# A nanobody against SKP1-like protein 9

The surface this nanobody covers on SKP1-like protein 9, from Arabidopsis thaliana, lies in the C-terminal part of the chain. It is built from helices and their connecting loops, and mixes hydrophobic side chains with charged ones.

Target sequence: MSTKKIILKSSDGHSFEVEEEAARQCQIIIAHMSENDCTDNGIPLPNVTGKILAMVIEYCNKHHVDAANPCSDDDLKKWDKEFMEKDTSTIFDLIKAANYLNIKSLFDLACQTVAEIIKGNTPEQIREFFNIENDLTPEEEAAIRRENKWAFE

Starting nanobody: QLQLVESGGGLVQPGGSLRLSCEASGFTSSNLLEYWYRQAPGKQRELVAFIIMSTYDEYADSVKGRFTISRDNAKNTVYLQMNSLRPEDTAIYYCAKGDEDLGSFRIYWGKGTPVTVSS

The two are predicted to dock like this:
């Protein structure tokens, strides 16, 4: 059996080799294959960082393999739950990436993870939960704002 | 600077309809998380509905099938269409919006708009 690989390039310059069949199940390639890129050039993904793209590829690889073994549905659900054990900013980055890449199953999984947090908490708890995830010192926050002020003008 | 302003509340008879609006100003174009919650007199605050990325929505069981959350990107406004209203829907309704600011995700709340469903 031939296992053709494709190359995906993240917004920050990382390259990833992915089995074409795994990418087709998650529709990463379908939207970009009509652009007539050479196989050696890779498919650029300007809206997805290498960190997030690595996670997307991990998801796609797991779901491609397990689609050939449907009797493992309970194991796949457990894997998905463990896969979503990430900080809140990463979950939102996955939502944005899955939406951009048109990977509906990942988008739904990540949205459902956020939904469980929101439904299980009061508005005050939701606010503290999300704000705690981004805990910078006042000095660190001020420094970041000063260095990125040009980006907001 | 950052503001959420609710409007559209009022007095309505059971079985009636209201449409609440939440206009956001000063926020980025990120629409990661927007939601409505309510608080009735003497009750705890409860979630009503939320929308993620302007497309994924869910509802509290008590309002599912009667309420619809939606958004108008051009007006930067979130709506709550409330149909088949019941006396137990009487509450102050608040909108909330999450916004990303330099790597920080923060949630902001509006002042609320009162809704009374009289029997």
């Amino acid at each position: 059996m031939s296992t053709k690989k494709i190359i995906l390039k993240s917004s920050d310059g990382h390259s990833f080799e992915v089995e074409e069949e795994a990418a087709r199940q998650c529709q990463i390639i379908i939207a970009h294959m009509s652009e007539n890129d050479c196989t050696d050039n890779g498919i650029p993904l300007p809206n997805v960082t290498g960190k997030i793209l690595a996670m997307v590829i991990e998801y796609c690889n797991k779901h491609h393999v397990d689609a050939a073994n449907p009797c493992s549905d309970d194991d796949l659900k457990k894997w998905d739950k463990e896969f979503m054990e990430k900080d809140t900013s990463t979950i939102f980055d996955l939502i944005k990436a899955a939406n951009y890449l048109n990977i509906k199953s990942l988008f739904d999984l990540a949205c459902q993870t956020v939904a469980e947090i929101i439904k299980g908490n009061t508005p005050e708890q939701i606010r503290e939960f999300f704000n705690i995830e981004n805990d910078l010192t006042p000095e660190e926050e001020a420094a970041i704002r000063r260095e990125n002020k040009w980006a907001f003008e | 600077q950052l503001q959420l302003v609710e409007s559209g509340g009022g007095l309505v008879q059971p079985g009636g309809s209201l449409r609440l609006s939440c206009e956001a100003s000063g926020f980025t174009s990120s629409n990661l998380l927007e939601y409505w919650y309510r608080q009735a007199p003497g009750k705890q605050r409860e979630l009503v509905a939320f929308i993620i990325m302007s497309t994924y929505d869910e509802y509290a069981d008590s309002v599912k099938g009667r309420f619809t959350i939606s958004r108008d990107n051009a007006k930067n406004t979130v709506y709550l269409q409330m149909n088949s209203l019941r006396p137990e829907d009487t509450a102050i309704y608040y909108c909330a919006k999450g916004d990303e600011d330099l790597g920080s995700f923060r949630i902001y709340w509006g002042k609320g708009t009162p809704v009374t469903v009289s029997s």

All structures and effects described here are computed predictions, judged at the binding interface, and none is measured. Each variant is made from the incumbent, the best design so far, and compared with it. Numbering is sequential along each chain. Residues belong to the nanobody unless marked as the target's, and CDR1, CDR2 and CDR3 are its binding loops.

## CDR3 and the target around R127

In CDR3, S104 grazes target N134 and L136, F105 rests on target F92 and F130, and I107 lies against target I126, R127 and F130. What follows from S to R at position 104, F to L at 105 and I to E at 107?

Computed binding goes up slightly, and this variant becomes the incumbent. E107 forms a salt bridge with target R127, L105 keeps only target F92, and R104 brushes target N131. The new charge pair may offset the lost hydrophobic contact, though the mutations cannot be judged separately.

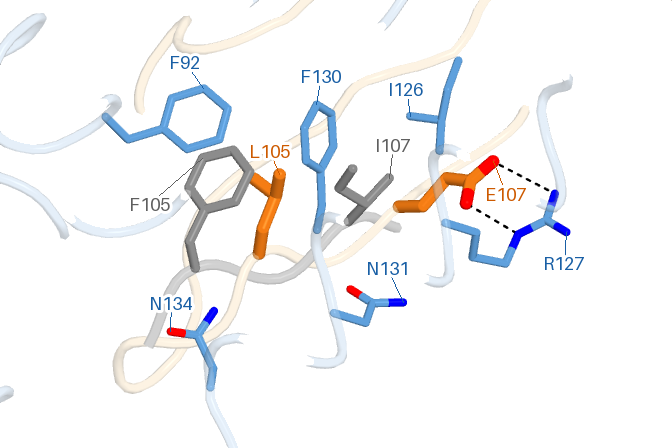
I to E at 107 and F to L at 105, with old side chains gray, new ones orange, and target residues including F92, R127 and F130 blue. Throughout, dashed lines are the polar contacts of just the one model drawn; the text follows the consensus of the predictions, so the two can differ.

S29, S30 and R106 have no steady partner in the incumbent. What do S to G at position 29, S to I at 30 and R to Y at 106 do?

The predicted effect is neutral, so the incumbent stays. The nanobody shifts, with I30 meeting target K96 and Y106 meeting target E133 and D135. Extra contacts need not add up to a gain.

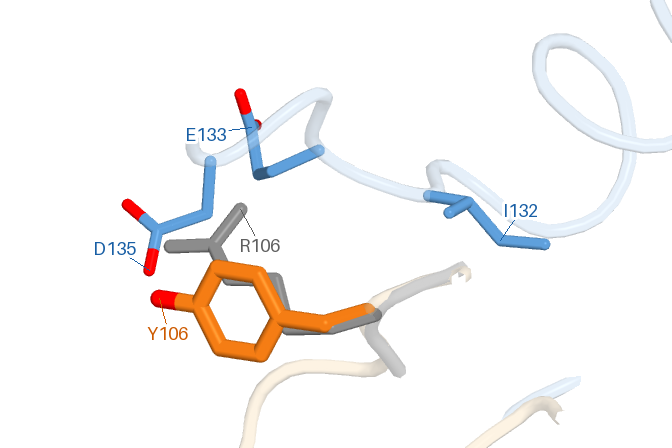
R to Y at 106 near target I132, E133 and D135, with the old binder overlaid on the new pose.

What if S to I at position 30 and R to Y at 106 come with E to D at 58 and G to L at 98? Of the old residues, only E58 has a steady partner, in a salt bridge with target K119.

The modelled interface improves, and all four mutations are carried forward. D58 keeps the bridge, I30 touches target K96, and Y106 touches target E133. L98 settles against target F92, F130 and I132. Since the mutations at 30 and 106 were earlier part of a neutral variant, leucine filling this hydrophobic patch is a plausible explanation, although it is not tested alone.

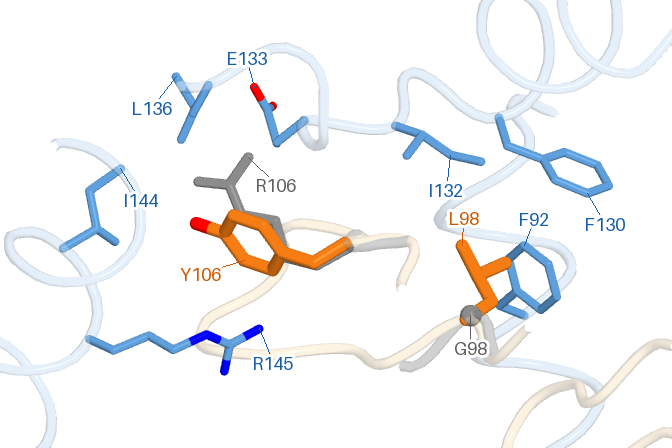
R to Y at 106 and G to L at 98 near target F92, F130, I132 and E133, with the old binder overlaid on the new pose.

E107 now pairs with target R127, touches target I132 and makes a backbone hydrogen bond to target N134. Y106 rests on target E133, while D99 has no steady partner. How do D to V at position 99, Y to R at 106 and E to D at 107 fare?

Computed binding goes down, and the variant is dropped. In a shifted pose, D107 keeps the salt bridge but loses the hydrogen bond, R106 only skims the target loop, and V99 finds no partner. The contacts do not single out a cause.

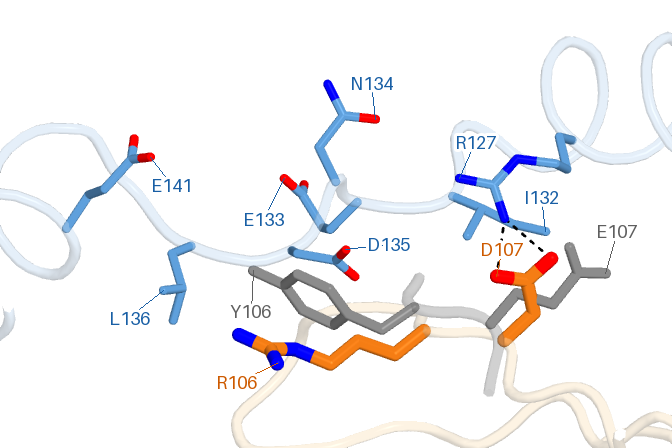
E to D at 107 and Y to R at 106 beside target R127, I132, E133 and N134.

And if E to D at position 107, facing target R127, is joined by E to D at 34 and D to P at 57, two sites without steady contact?

Computed binding is about the same, and the incumbent remains. D107 again holds target R127 and I132 without the bond to target N134, suggesting that the shorter acid can serve here.

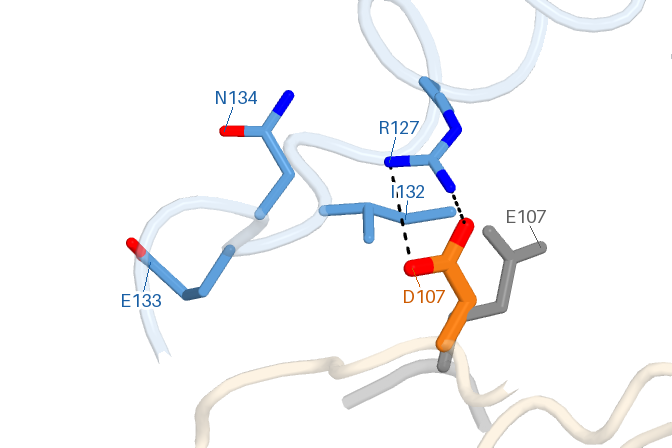
E to D at 107 with target R127, I132, E133 and N134.

R104 leans on target E133, E107 pairs with target R127, and Y108 grazes target N134. What comes of R to K at position 104, E to L at 107 and Y to Q at 108?

The modelled interaction gets much weaker, and the mutations are discarded. L107 touches target I126 and R127 with no salt bridge, Q108 brushes target R127, and K104 sits near the like charge of target R145. The pose moves, and F50 loses target I118 and K119. That wider disruption may matter more than the bridge, since the starting design also had a hydrophobic residue at 107.

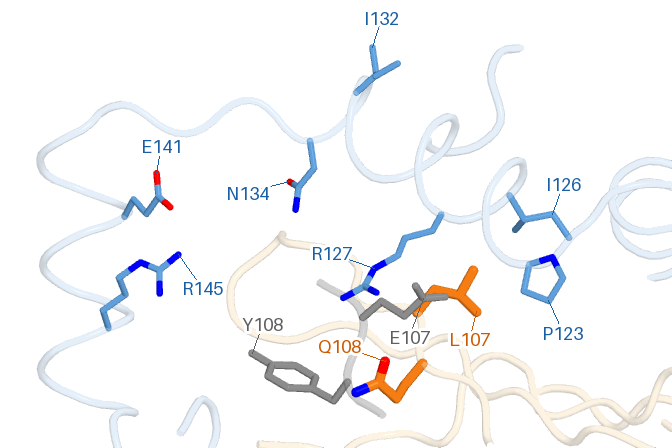
E to L at 107 and Y to Q at 108 near target I126, R127 and N134.

R104 and Y106 both touch target E133, and E107 reaches target R127. What about R to P at position 104, Y to R at 106 and E to D at 107?

The modelled interaction is essentially unchanged, and nothing is kept. P104 has no steady contact, R106 pairs with target D135, and D107 retains target R127. The contact made by R104 appears dispensable in this combination.

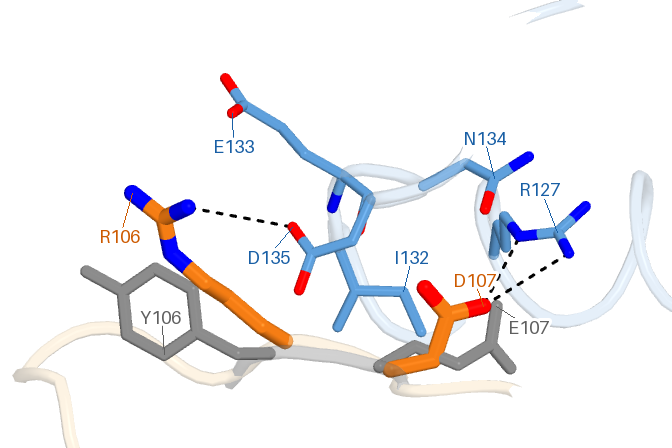
E to D at 107 and Y to R at 106 near target R127, E133 and D135, with the old binder overlaid on the new pose.

## The target's helices and the loop around E133

In CDR2, Y56 lies on target F107 and C111 and hydrogen bonds to target Q112. What happens with Y to S at position 56, D to W at the unengaged 99, and Y to N at 106, beside target E133?

The predicted effect is strongly negative, so the incumbent stands. S56 retains only target F107, W99 finds no partner, and N106 makes only glancing contacts. The nanobody shifts, losing contacts with target I118 and P123. Removing either tyrosine ring could contribute, since small polar side chains cover less surface.

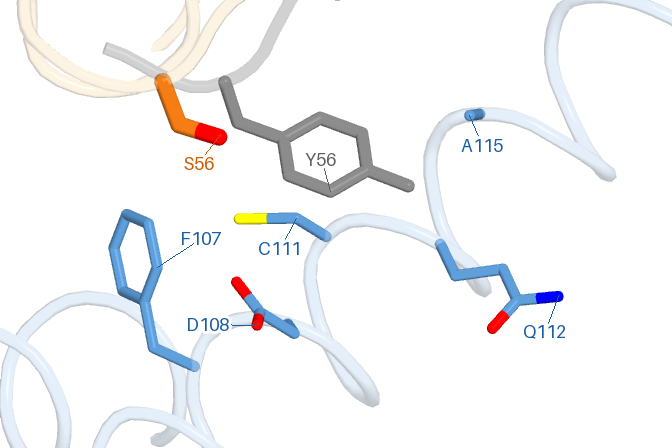
Y to S at 56 facing target F107, C111 and Q112.

D101 has no steady contact, while R104 and Y106 share target E133. Where do D to I at position 101, R to V at 104 and Y to R at 106 lead?

Computed binding holds level, and the incumbent is retained. In a shifted pose, I101 meets target E140 and I144, V104 keeps target E133, and R106 lies along the loop and pairs with target E140. These gains may balance losses elsewhere, including the bridge from E107 to target R127.

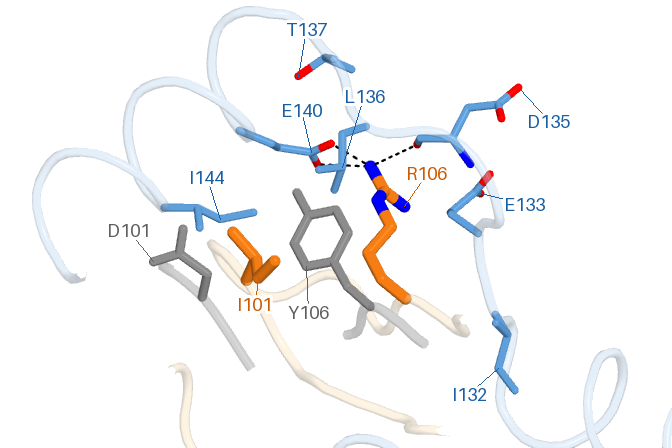
Y to R at 106 and D to I at 101 near target E133, D135, E140 and I144.

F50 covers target A115, I118 and K119, and I52 covers target I95, C111 and V114. What results from F to D at position 50 and I to L at 52, with Y to N at 106 next to target E133?

This variant is expected to be a far weaker binder and is rejected. It cannot be placed reliably on the target, so its contacts are unknown. Putting a charge against a largely hydrophobic helix face is a likely cost, though the other mutations may share the blame.

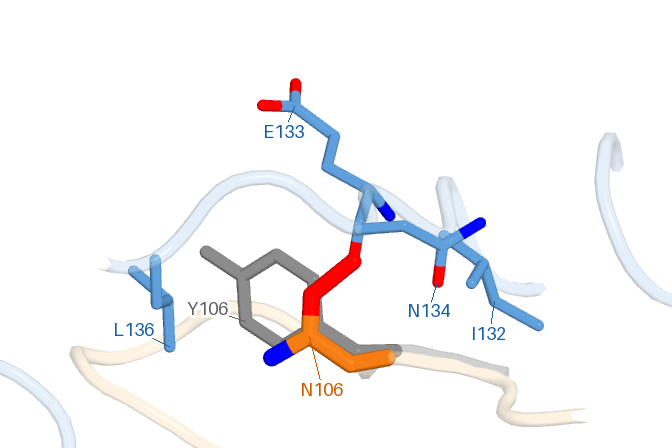
Y to N at 106 near target I132, E133, N134 and L136, with the old binder overlaid on the new pose.

L32 touches target F92, L102 has no steady partner, and Y106 touches target E133. How does the interface respond to L to R at position 32, L to Y at 102 and Y to G at 106?

The modelled interface deteriorates sharply, and the variant is set aside. Y102 reaches target N148, W150 and A151 in an altered pose, but R32 has no steady contact and G106 only grazes target E141. L105 also loses its backbone hydrogen bond with target E133. Arginine may be a poor substitute beside target F92, and glycine may loosen CDR3.

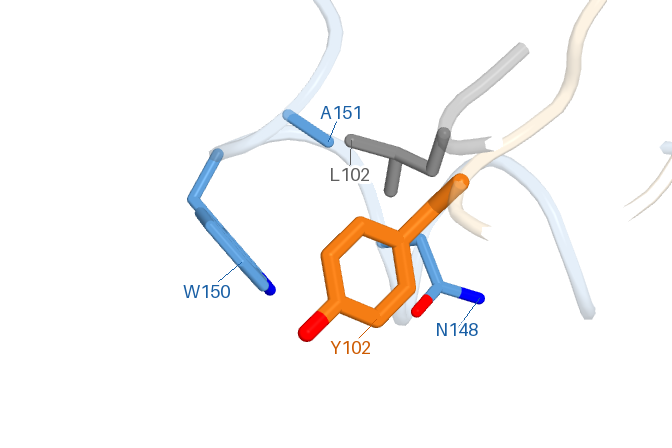
L to Y at 102 with target N148, W150 and A151.

M53 nestles among target I95, K96, N99 and F107. What is the effect of M to R at position 53, D to S at the unengaged 101, and Y to N at 106, by target E133?

Computed binding goes down steeply, leaving the incumbent in place. The pose shifts, R53 keeps only target I95 and F107, S101 stays free, and N106 touches target D135. A positive charge may fit poorly in a partly hydrophobic site near target K96. However, N106 also appeared in two earlier large losses, so it is a suspect too.

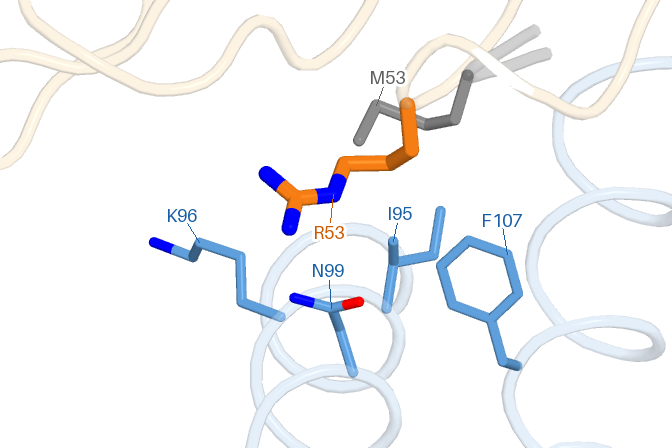
M to R at 53 among target I95, K96, N99 and F107.

E100 pairs with target K96, close to the like charge of target D93. L105 contacts target F92, F130 and I132 and bonds to the backbone of target E133, while Y108 grazes target N134. What do E to T at position 100, L to Y at 105 and Y to Q at 108 bring?

The modelled interaction gets weaker, and none is kept. T100 gives up the salt bridge, Y105 loses target F130 and the backbone bond, and Q108 only skims target L136 and I144. The missing charge pair or a poorer fit of the bulkier ring could be responsible.

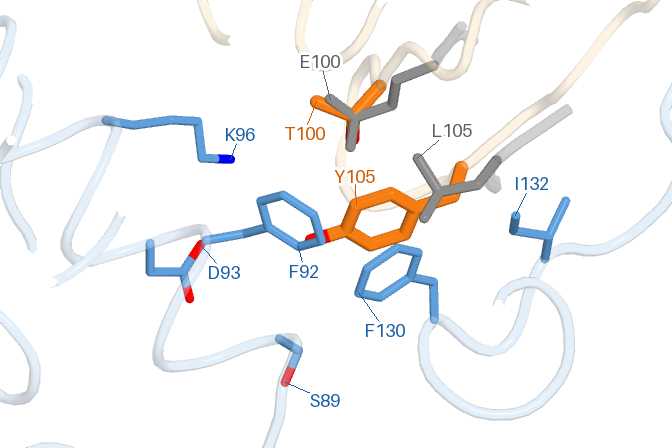
L to Y at 105 and E to T at 100 near target F92, D93, K96, F130 and I132.

E34 and D99 lack steady contacts, whereas E107 engages target R127, I132 and N134. How do E to D at position 34, D to F at 99 and E to D at 107 work out?

The predicted effect is negligible, and the incumbent continues. The pose changes and F99 reaches target I144, while D107 keeps target R127 and I132. Once more, either acid seems acceptable at 107.

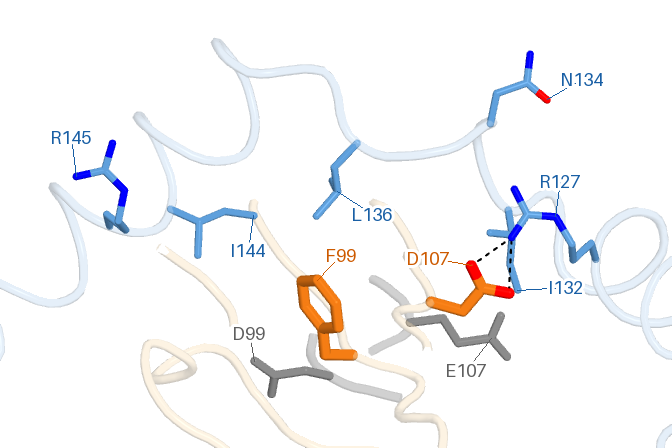
E to D at 107 and D to F at 99 near target R127, I132 and I144.

## CDR1, CDR2 and the helical face

L33 touches target I118, T55 grazes target F107, and D57 has no steady partner. What follows from L to I at position 33, T to R at 55 and D to T at 57?

Computed binding goes up, making this variant the incumbent. I33 touches both target F92 and I118, while R55 lies on target F107 and hydrogen bonds to target N99. T57 remains free, and Y56 gains packing against target D108 and Q112. Fuller coverage of the helices probably explains the gain, though no single mutation can be credited.

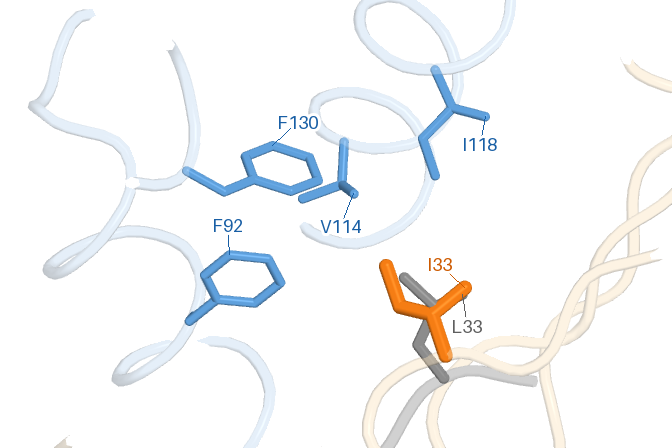
L to I at 33 among target F92, V114, I118 and F130.

F50 covers target A115, I118 and K119, M53 touches target K96, N99 and F107, and Y56 spans target F107, D108, C111 and Q112. What about F to W at position 50, M to Q at 53 and Y to H at 56?

The predicted effect is negative, and the variant is dropped. W50 keeps the same partners and Q53 hydrogen bonds to target N99, but H56 holds only target F107 and C111. I33 and Y35 also lose target I118. The smaller ring at 56 may cover too little, or the larger one at 50 may displace its neighbours.

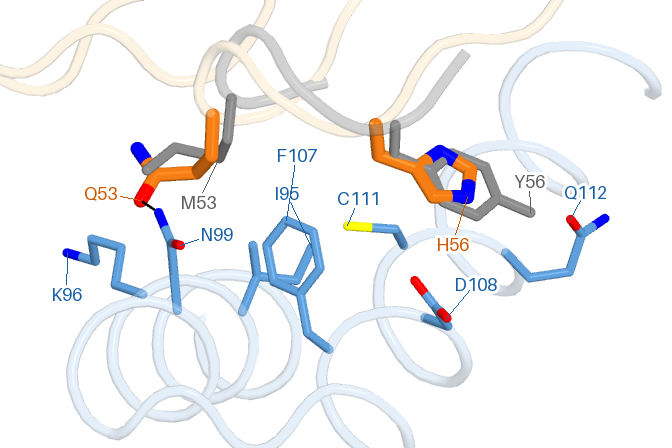
Y to H at 56 and M to Q at 53 near target I95, N99, F107, C111 and Q112.

## The interface as a whole

The best design is the variant that introduces I33, R55 and T57, on top of the inherited I30, D58, L98, R104, L105, Y106 and E107. Its interface is predicted with confidence, and it is expected to be a far stronger binder than the starting nanobody.

Final nanobody: QLQLVESGGGLVQPGGSLRLSCEASGFTSINLIEYWYRQAPGKQRELVAFIIMSRYTDYADSVKGRFTISRDNAKNTVYLQMNSLRPEDTAIYYCAKLDEDLGRLYEYWGKGTPVTVSS

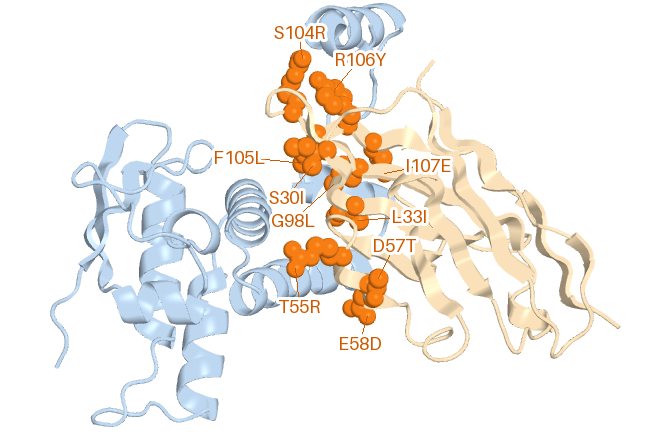
The final complex, with the target pale blue, the binder pale orange and side chains that differ from the start as orange spheres.

The predictions favor broad hydrophobic coverage of the target's helices. L32, I33, L98 and L105 supply aliphatic side chains to the patch formed by target F92, F130 and I132. F50 and I52 cover the helix from target C111 to K119. M53, R55 and Y56 surround target F107 with long or aromatic side chains that also reach its polar neighbours.

Around this core, the predictions favor acids facing the target's basic residues: position 58 for target K119, 100 for target K96 and 107 for target R127. Either D or E makes the bridge at 58 and 107. Position 106 seems to suit a large side chain along the target's acidic loop, with tyrosine retained and arginine often tolerated.

They disfavor variants that put a charge at 32, 50 or 53, shrink Y56, enlarge L105, or place asparagine or glycine at 106. Because these mutations always come in groups, each warning is an inference. New contacts near the target's C-terminus bring no predicted gain in variants that also loosen their hold on the helix bearing target I118 and K119.